Scientist: The target is a bacterial chemotaxis protein with this sequence: MSPDDDKTGDDAPAEFLPASRKLQKKSGGPSGKFSKHKVEAAQSKIDQRAGAFMEQMRLELTKLRTAFRAVEEDHVANAESLAVIAATAREVKGMAGTFGFDLLTQIGDSLYEFAVDLKGLSEKRIKLIGSHIDAMELVIDKRITGDGGPEARELLAAMGIATDKLG

The starting design is a 78-residue minibinder: RRRRRDDDDDDDDDLDIKDLSILAFYLSQLKGLFNLVKEASDGGDDDDDLAKLEKILNRRFGRFMRRYRRIRRRRRRR

In silico complex, binder last:
Amino acid sequence: MSPDDDKTGDDAPAEFLPASRKLQKKSGGPSGKFSKHKVEAAQSKIDQRAGAFMEQMRLELTKLRTAFRAVEEDHVANAESLAVIAATAREVKGMAGTFGFDLLTQIGDSLYEFAVDLKGLSEKRIKLIGSHIDAMELVIDKRITGDGGPEARELLAAMGIATDKLG
Amino acid sequence: RRRRRDDDDDDDDDLDIKDLSILAFYLSQLKGLFNLVKEASDGGDDDDDLAKLEKILNRRFGRFMRRYRRIRRRRRRR
């Protein structure tokens, strides 16, 4: 139901190769034309990898939300779904930094550290897990790269206080 | 003393609205986290965490309201 479902990465610039151009050989030193073609080809591969990254993150977020729904339905006896949440948060953390999503990395780290050794669940703990997942979904939906600025740093600080309190 | 994008301010309304929705989300999250910590802090001897969160929340709310009033002022001028 989100408008972001209509904005899949399929129509991204990763559709075609950069124009394939013959290098014209010239006598003399290194050619700037050759360097320009290499830069264009590298940029196209980076764009394709960024699109694949976004698709993978949407799959990981779906896995998080699915496991979270299972925890909401039966939080007393759902250690397996909690383990899935922790493992998936670790995967998101590991991948997000490579593609410049530093805020996503930090939220994923906060969720992983909270969930991995959690001794049990309560309504408050479930709400805190949900808050992390909500924030991760926002970061991907709005394509918030980098560290998100001072507003996001304050959110992360508040998450740290809450995870310390409830963990 | 430059007036930046004085003739383009109305063209940036969509960017301001998108920023406002992100800020509203952050504010909503901060309020939820504050309430969770408040309910977990029954007995009240670690009020430093709540005071820190309350300062963060009040600062974000103030910035949100200033941005919101700016956007509404722009829209009324049309």

Where do they meet?

Colleague: The binder lays two helices against a mostly helical site. There the target offers hydrophobic residues such as Leu128, Leu138, Leu155 and Ile161, among charged ones such as Glu151, Glu154 and Lys165. Every residue we number above 100 is the target's, and the rest are the binder's. All structures and changes in binding here are predictions, not measurements.

Scientist: What happens with valine 37 to tryptophan and glutamate 39 to methionine, in the first helix?

Colleague: The modelled interaction gets much weaker. Met39 settles against Lys124, while Trp37 trades valine's contact with Ala162 for Ile161. The second helix's Asp49 and Lys52 lose Ile161, suggesting that the bulky ring crowds them out. The start remains the working design.

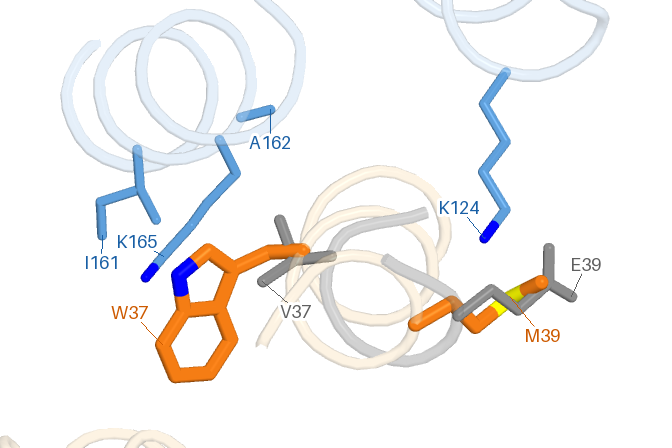
Valine 37 to tryptophan and glutamate 39 to methionine near Lys124, Ile161, Ala162 and Lys165, with old side chains gray, new ones orange and target residues blue. Here and below, any dashes link polar atoms that lie close in one sampled model; a bond that most other predictions lack is treated as absent in the text.

Scientist: And phenylalanine 25 to valine with arginine 59 to glutamate?

Colleague: That variant scores far below the start. Valine keeps Leu138 but cannot reach Asp134 and Ala135 as the ring does. Glu59 loses arginine's salt bridge to Glu154 and puts like charges near each other. Either mutation could be responsible.

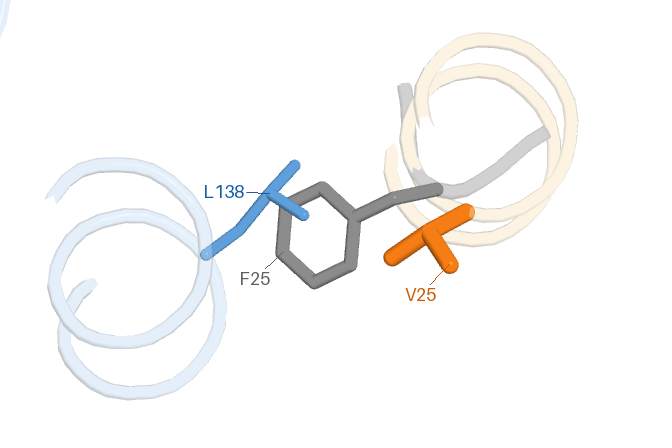
Phenylalanine 25 to valine beside Leu138, with the old binder laid onto the new pose.

Scientist: What about leucine 33 to phenylalanine and lysine 52 to phenylalanine?

Colleague: The pair is expected to enhance affinity and enters the working design. Leu33 touches Ala158 and Met159, whereas Phe33 also reaches Leu128, Ser131, His132 and Leu155, apparently filling a largely hydrophobic hollow. Phe52 gives lysine's partner, Ile161, a nonpolar neighbour. Their contributions can't be separated.

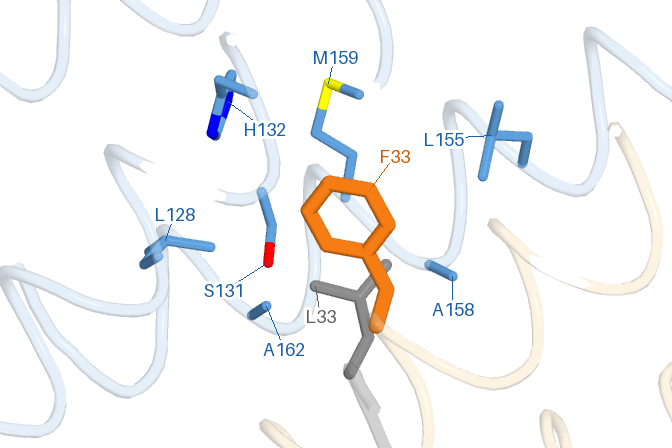
Leucine 33 to phenylalanine among Leu128, Ser131, His132, Leu155, Ala158 and Met159.

Scientist: Suppose we add isoleucine 22 to phenylalanine, alanine 40 to methionine and arginine 67 to tryptophan.

Colleague: The result ranks far worse than the working design. Phe22 leans on Ile144, which isoleucine only grazes, while Tyr26 loses Leu103, Ile144 and Ala152. The new ring may be displacing the tyrosine. Met40 keeps alanine's partners, Lys165 and Leu166, and position 67 makes no lasting contact either way.

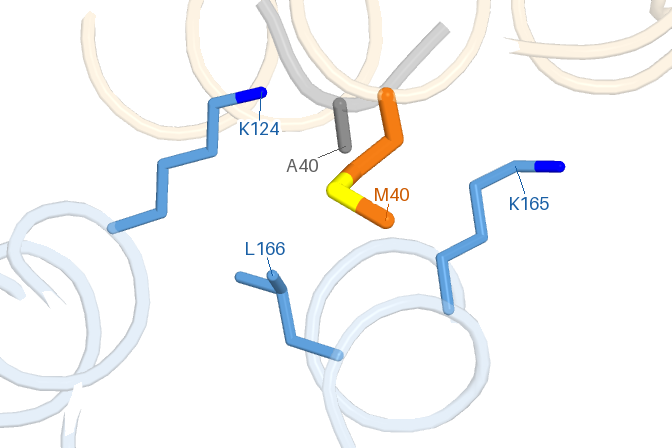
Alanine 40 to methionine near Lys124, Lys165 and Leu166.

Scientist: How about phenylalanine 25 to isoleucine, leucine 36 to tyrosine and glutamate 39 to aspartate?

Colleague: They are predicted to be very harmful, and the binder can no longer be placed reliably. In the working design, Phe25 rests on Leu138, Leu36 lies against Lys127 and Leu128, and Glu39 forms a salt bridge with Lys127. Tyrosine may be too bulky or aspartate too short, but that is conjecture.

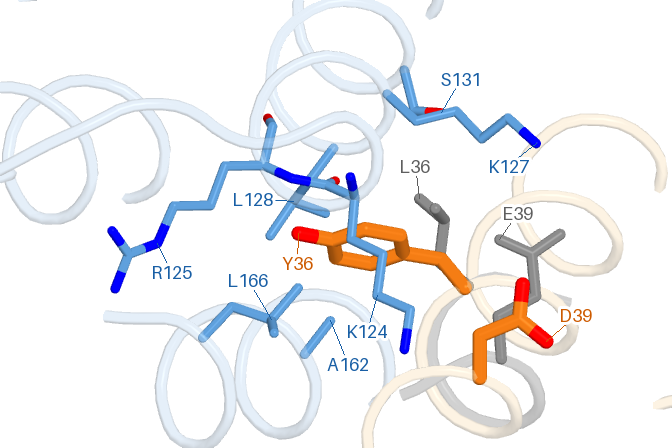
Leucine 36 to tyrosine and glutamate 39 to aspartate near Lys124, Lys127 and Leu128.

Scientist: Take leucine 23 to threonine, aspartate 49 to tyrosine and leucine 53 to asparagine.

Colleague: Predicted affinity drops sharply. Thr23 only brushes Glu151, where leucine sits firmly. Tyr49 keeps Ile161 but gives up the salt bridge to Lys165. Asn53 loses Ala158 and Ile161, a nonpolar patch that probably suits an amide poorly.

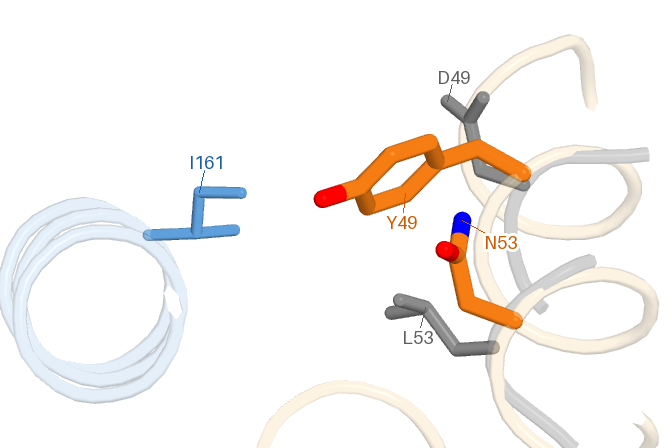
Aspartate 49 to tyrosine and leucine 53 to asparagine near Ile161, with the old binder laid onto the new pose.

Scientist: What do aspartate 19 to lysine and arginine 67 to tryptophan do?

Colleague: They are predicted to be harmless, with no gain, so the working design stands. Neither position holds a steady contact with the target before or after. That also makes Trp67 an unlikely cause of the earlier decline.

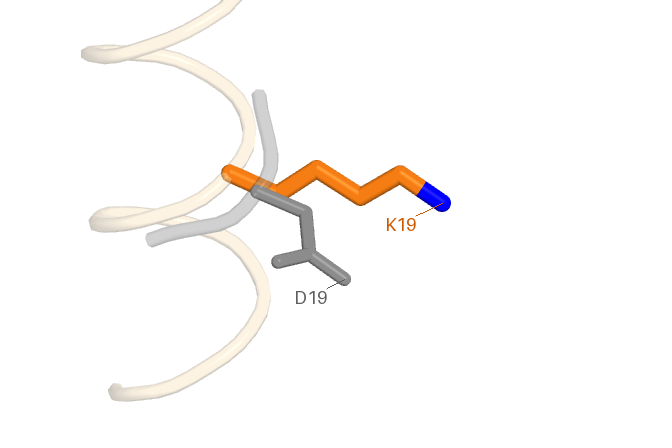
Aspartate 19 to lysine, with no target residue close enough to be drawn.

Scientist: And glutamine 29 to isoleucine, alanine 40 to leucine and arginine 60 to glutamine?

Colleague: This variant scores about level and isn't kept. Ile29 retains Ala135, Leu138 and Leu155 and adds Asp134, while Leu40 adds Lys124. Gln60 replaces salt bridges to Glu151 and Glu154 with hydrogen bonds. These positions seem tolerant, though gains and losses could be cancelling.

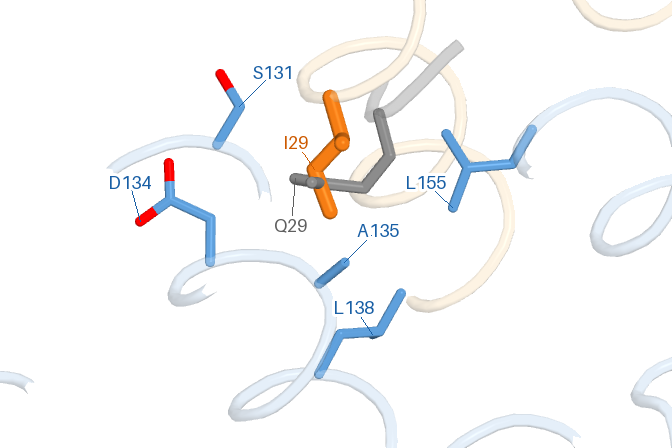
Glutamine 29 to isoleucine among Asp134, Ala135, Leu138 and Leu155.

Scientist: What comes of serine 21 to glutamine, aspartate 49 to phenylalanine and isoleucine 56 to histidine?

Colleague: A much weaker modelled interaction. His56 gains a hydrogen bond to Glu154, but Gln21 loses serine's to Lys142. Phe49 forfeits the Lys165 salt bridge, and nearby Leu53 comes away from Ala158 and Ile161. A ring at 49 may unsettle the second helix, although it never appears alone.

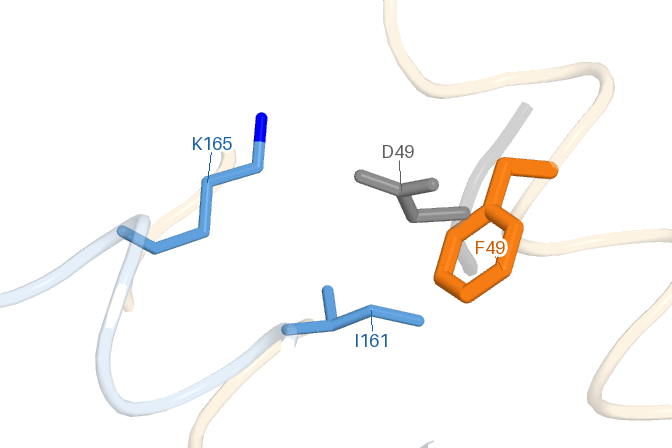
Aspartate 49 to phenylalanine beside Ile161 and Lys165.

Scientist: Consider tyrosine 26 to glutamate, leucine 36 to alanine and phenylalanine 52 to tyrosine.

Colleague: Together they score far below the working design. Tyr26 spans Leu103, Ile144, Glu151, Ala152 and Leu155, whereas glutamate just skims Leu155 and brings a charge to a largely nonpolar spot. Ala36 loses Lys127 and Leu128. Tyr52 keeps Ile161 and adds Ala157, so the lost packing at 26 and 36 is the likelier cause.

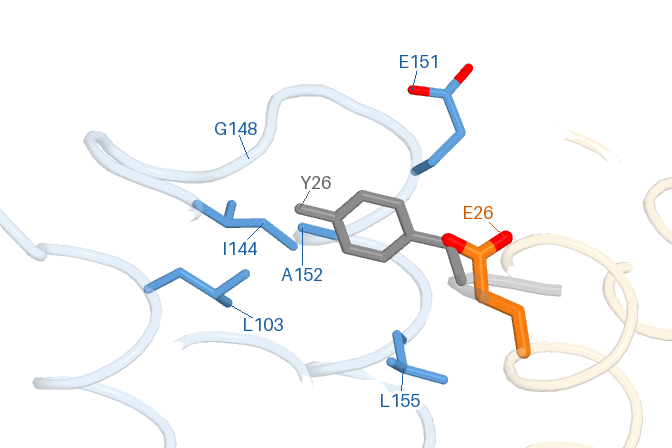
Tyrosine 26 to glutamate near Leu103, Ile144, Glu151, Ala152 and Leu155.

Scientist: What if we make phenylalanine 33 to glutamine and leucine 36 to phenylalanine?

Colleague: That is expected to reduce affinity greatly, and no dependable arrangement of the complex emerges. Polar glutamine presumably fills the hollow around Leu155 and Met159 poorly, and a ring may not fit where Leu36 meets Lys127 and Leu128.

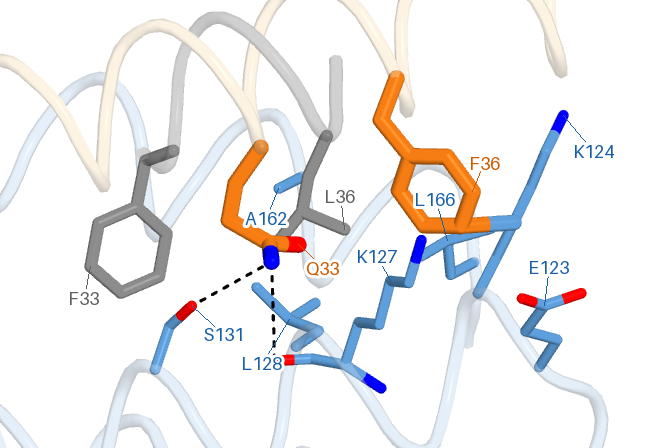
Phenylalanine 33 to glutamine and leucine 36 to phenylalanine near Lys127, Leu128 and Ser131.

Scientist: And leucine 30 to alanine, valine 37 to isoleucine and arginine 60 to lysine?

Colleague: The variant ranks far worse, with its position on the target uncertain. Leu30 touches the target only lightly, and lysine keeps the charge that Arg60 offers Glu151 and Glu154. Val37 may have little spare room against Ile161, Ala162 and Lys165, but the contacts don't explain so large a drop.

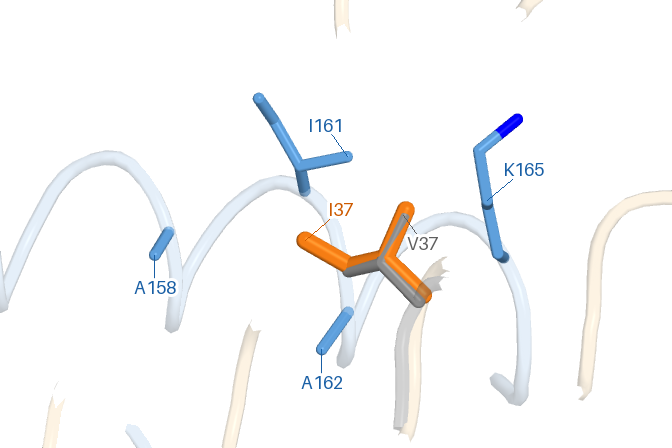
Valine 37 to isoleucine beside Ile161, Ala162 and Lys165.

Scientist: How do leucine 15 to arginine, aspartate 19 to lysine and phenylalanine 25 to arginine fare?

Colleague: The modelled interaction gets stronger, and all three join the working design. Arg25 keeps phenylalanine's contact with Leu138 and adds a salt bridge to Asp141, as its long stem and charged tip allow. Gln29 also gains a hydrogen bond to the backbone of Asp134. Positions 15 and 19 stay clear of the target, so Arg25 is the plausible contributor, though it isn't isolated.

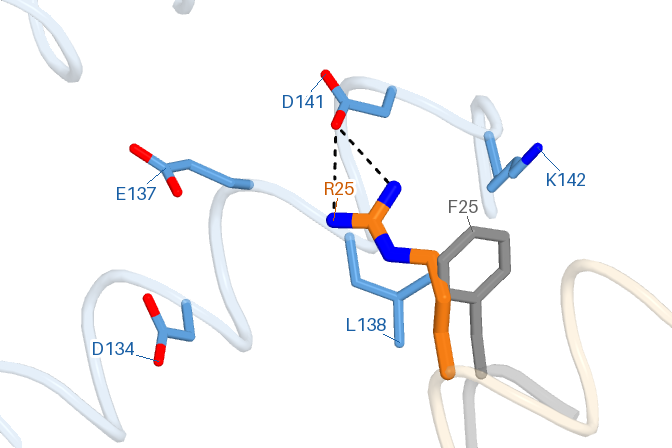
Phenylalanine 25 to arginine near Asp134, Leu138 and Asp141.

Scientist: From there, what about aspartate 12 to arginine and leucine 53 to alanine?

Colleague: They are predicted to be very harmful. Position 12 has no steady partner in either form, while alanine is too short to keep Leu53's hold on Ala158 and Ile161. As with asparagine, losing that hydrophobic contact is the likely cost.

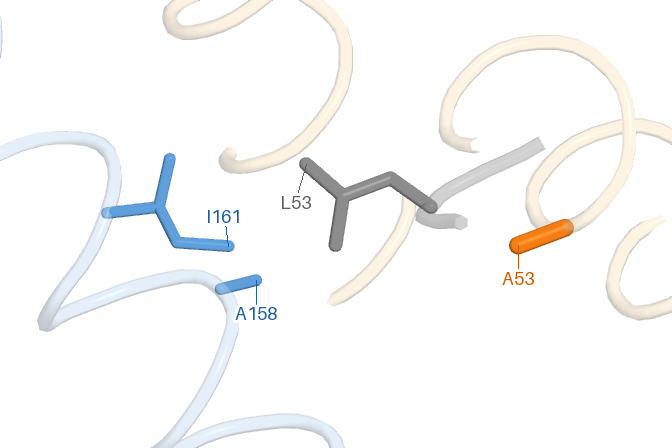
Leucine 53 to alanine opposite Ala158 and Ile161.

Scientist: And aspartate 12 to arginine with isoleucine 22 to phenylalanine and arginine 60 to glutamine?

Colleague: This scores below the working design. Phe22 extends beyond Lys142 to Leu138, Ile144 and Glu151, but Tyr26 loses Leu138 and Ile144, and Leu23 loses Glu151. The ring seems to gain at its neighbours' expense. Gln60 has a hydrogen bond to Glu154 in place of arginine's salt bridges, and Arg12 stays out of contact.

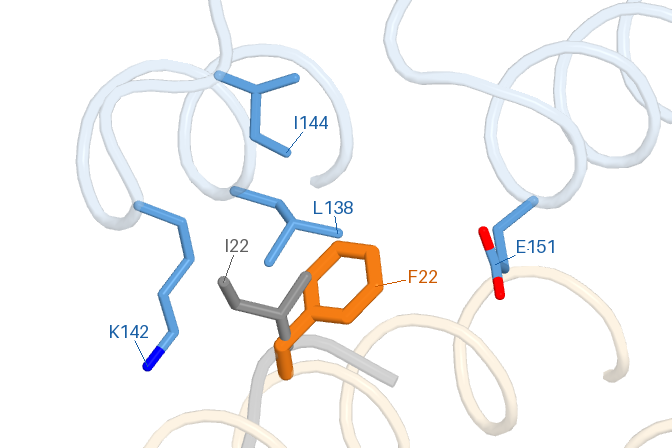
Isoleucine 22 to phenylalanine among Leu138, Lys142, Ile144 and Glu151.

Scientist: What of glutamine 29 to phenylalanine, valine 37 to leucine and aspartate 49 to leucine?

Colleague: Expected affinity falls steeply, and the predictions can't settle where the binder sits. The new side chains can form neither Gln29's hydrogen bond to Asp134 nor Asp49's salt bridge to Lys165. Position 37 is again enlarged beside Ala162. No single cause can be picked out.

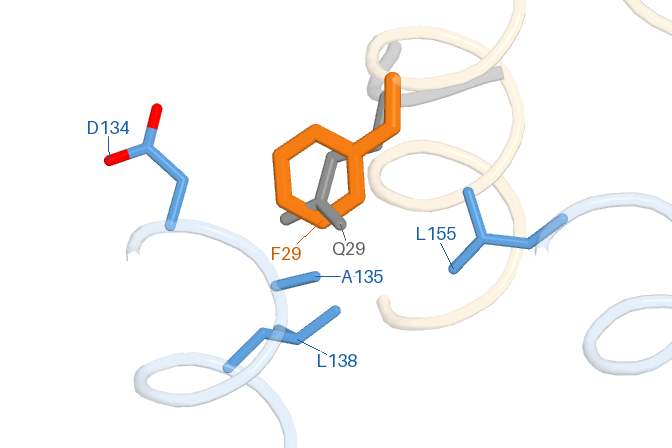
Glutamine 29 to phenylalanine near Asp134, Ala135, Leu138 and Leu155.

Scientist: Suppose we make only isoleucine 22 to phenylalanine and arginine 60 to glutamine.

Colleague: The pair ranks worse too, so that decline doesn't require Arg12. Phe22 again takes Leu138 and Ile144 from Tyr26, and Gln60 again keeps just a hydrogen bond to Glu154.

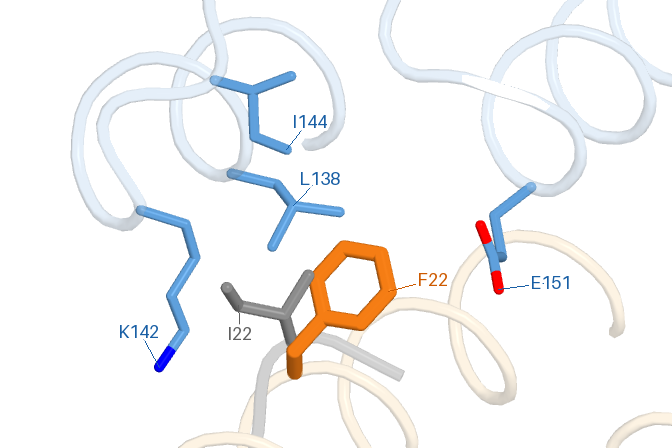
Isoleucine 22 to phenylalanine beside Leu138, Lys142, Ile144 and Glu151.

Scientist: And arginine 60 to glutamine with phenylalanine 64 to tyrosine?

Colleague: Predicted binding is essentially unchanged, and the working design stays. Gln60 swaps the salt bridges for hydrogen bonds to Glu154 and the backbone of Glu151, while position 64 remains off the interface. Since glutamine is tolerated here, Phe22 is the likelier liability when the two are combined.

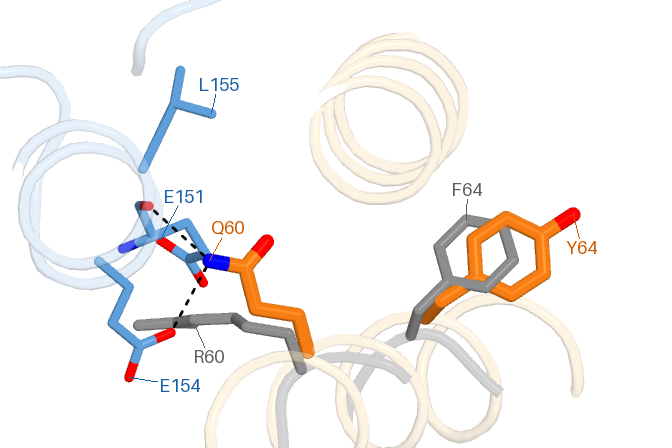
Arginine 60 to glutamine and phenylalanine 64 to tyrosine, with Glu151, Glu154 and Leu155 drawn and the old binder laid onto the new pose.

Scientist: Which design is best overall?

Colleague: The one carrying Arg15, Lys19, Arg25, Phe33 and Phe52. It ranks better than the start, and its interface is predicted with confidence. Its sequence is: RRRRRDDDDDDDDDRDIKKLSILARYLSQLKGFFNLVKEASDGGDDDDDLAFLEKILNRRFGRFMRRYRRIRRRRRRR

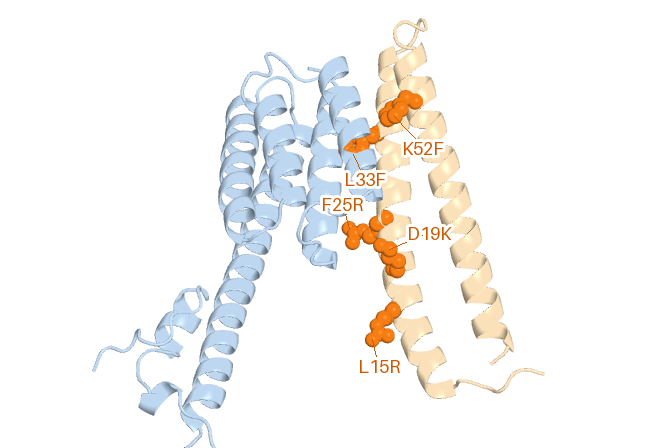
The whole final complex, with the target pale blue, the binder pale orange and side chains that differ from the start as orange spheres.

Scientist: So what does this target want from a binder?

Colleague: The predictions favor a hydrophobic core with well-placed charges around it, though mutations made in groups leave individual roles inferred. On the first helix, that means aromatic Tyr26 against Ile144 and Leu155, Phe33 between Leu128 and Met159, leucine at 36 and compact valine at 37. On the second, Phe52 and Leu53 cover Ile161. At the edges, they favor Arg25 facing Asp141, Asp49 facing Lys165 and Arg59 facing Glu154, with arginine or glutamine at 60.

They disfavor variants with a ring at 22, larger side chains at 37, rings or alanine at 36, or polar replacements for the residues at 26, 33 and 53. The same goes for shrinking 53 or removing the charge at 49. A new contact seems to offer little when it displaces a neighbour that already fits.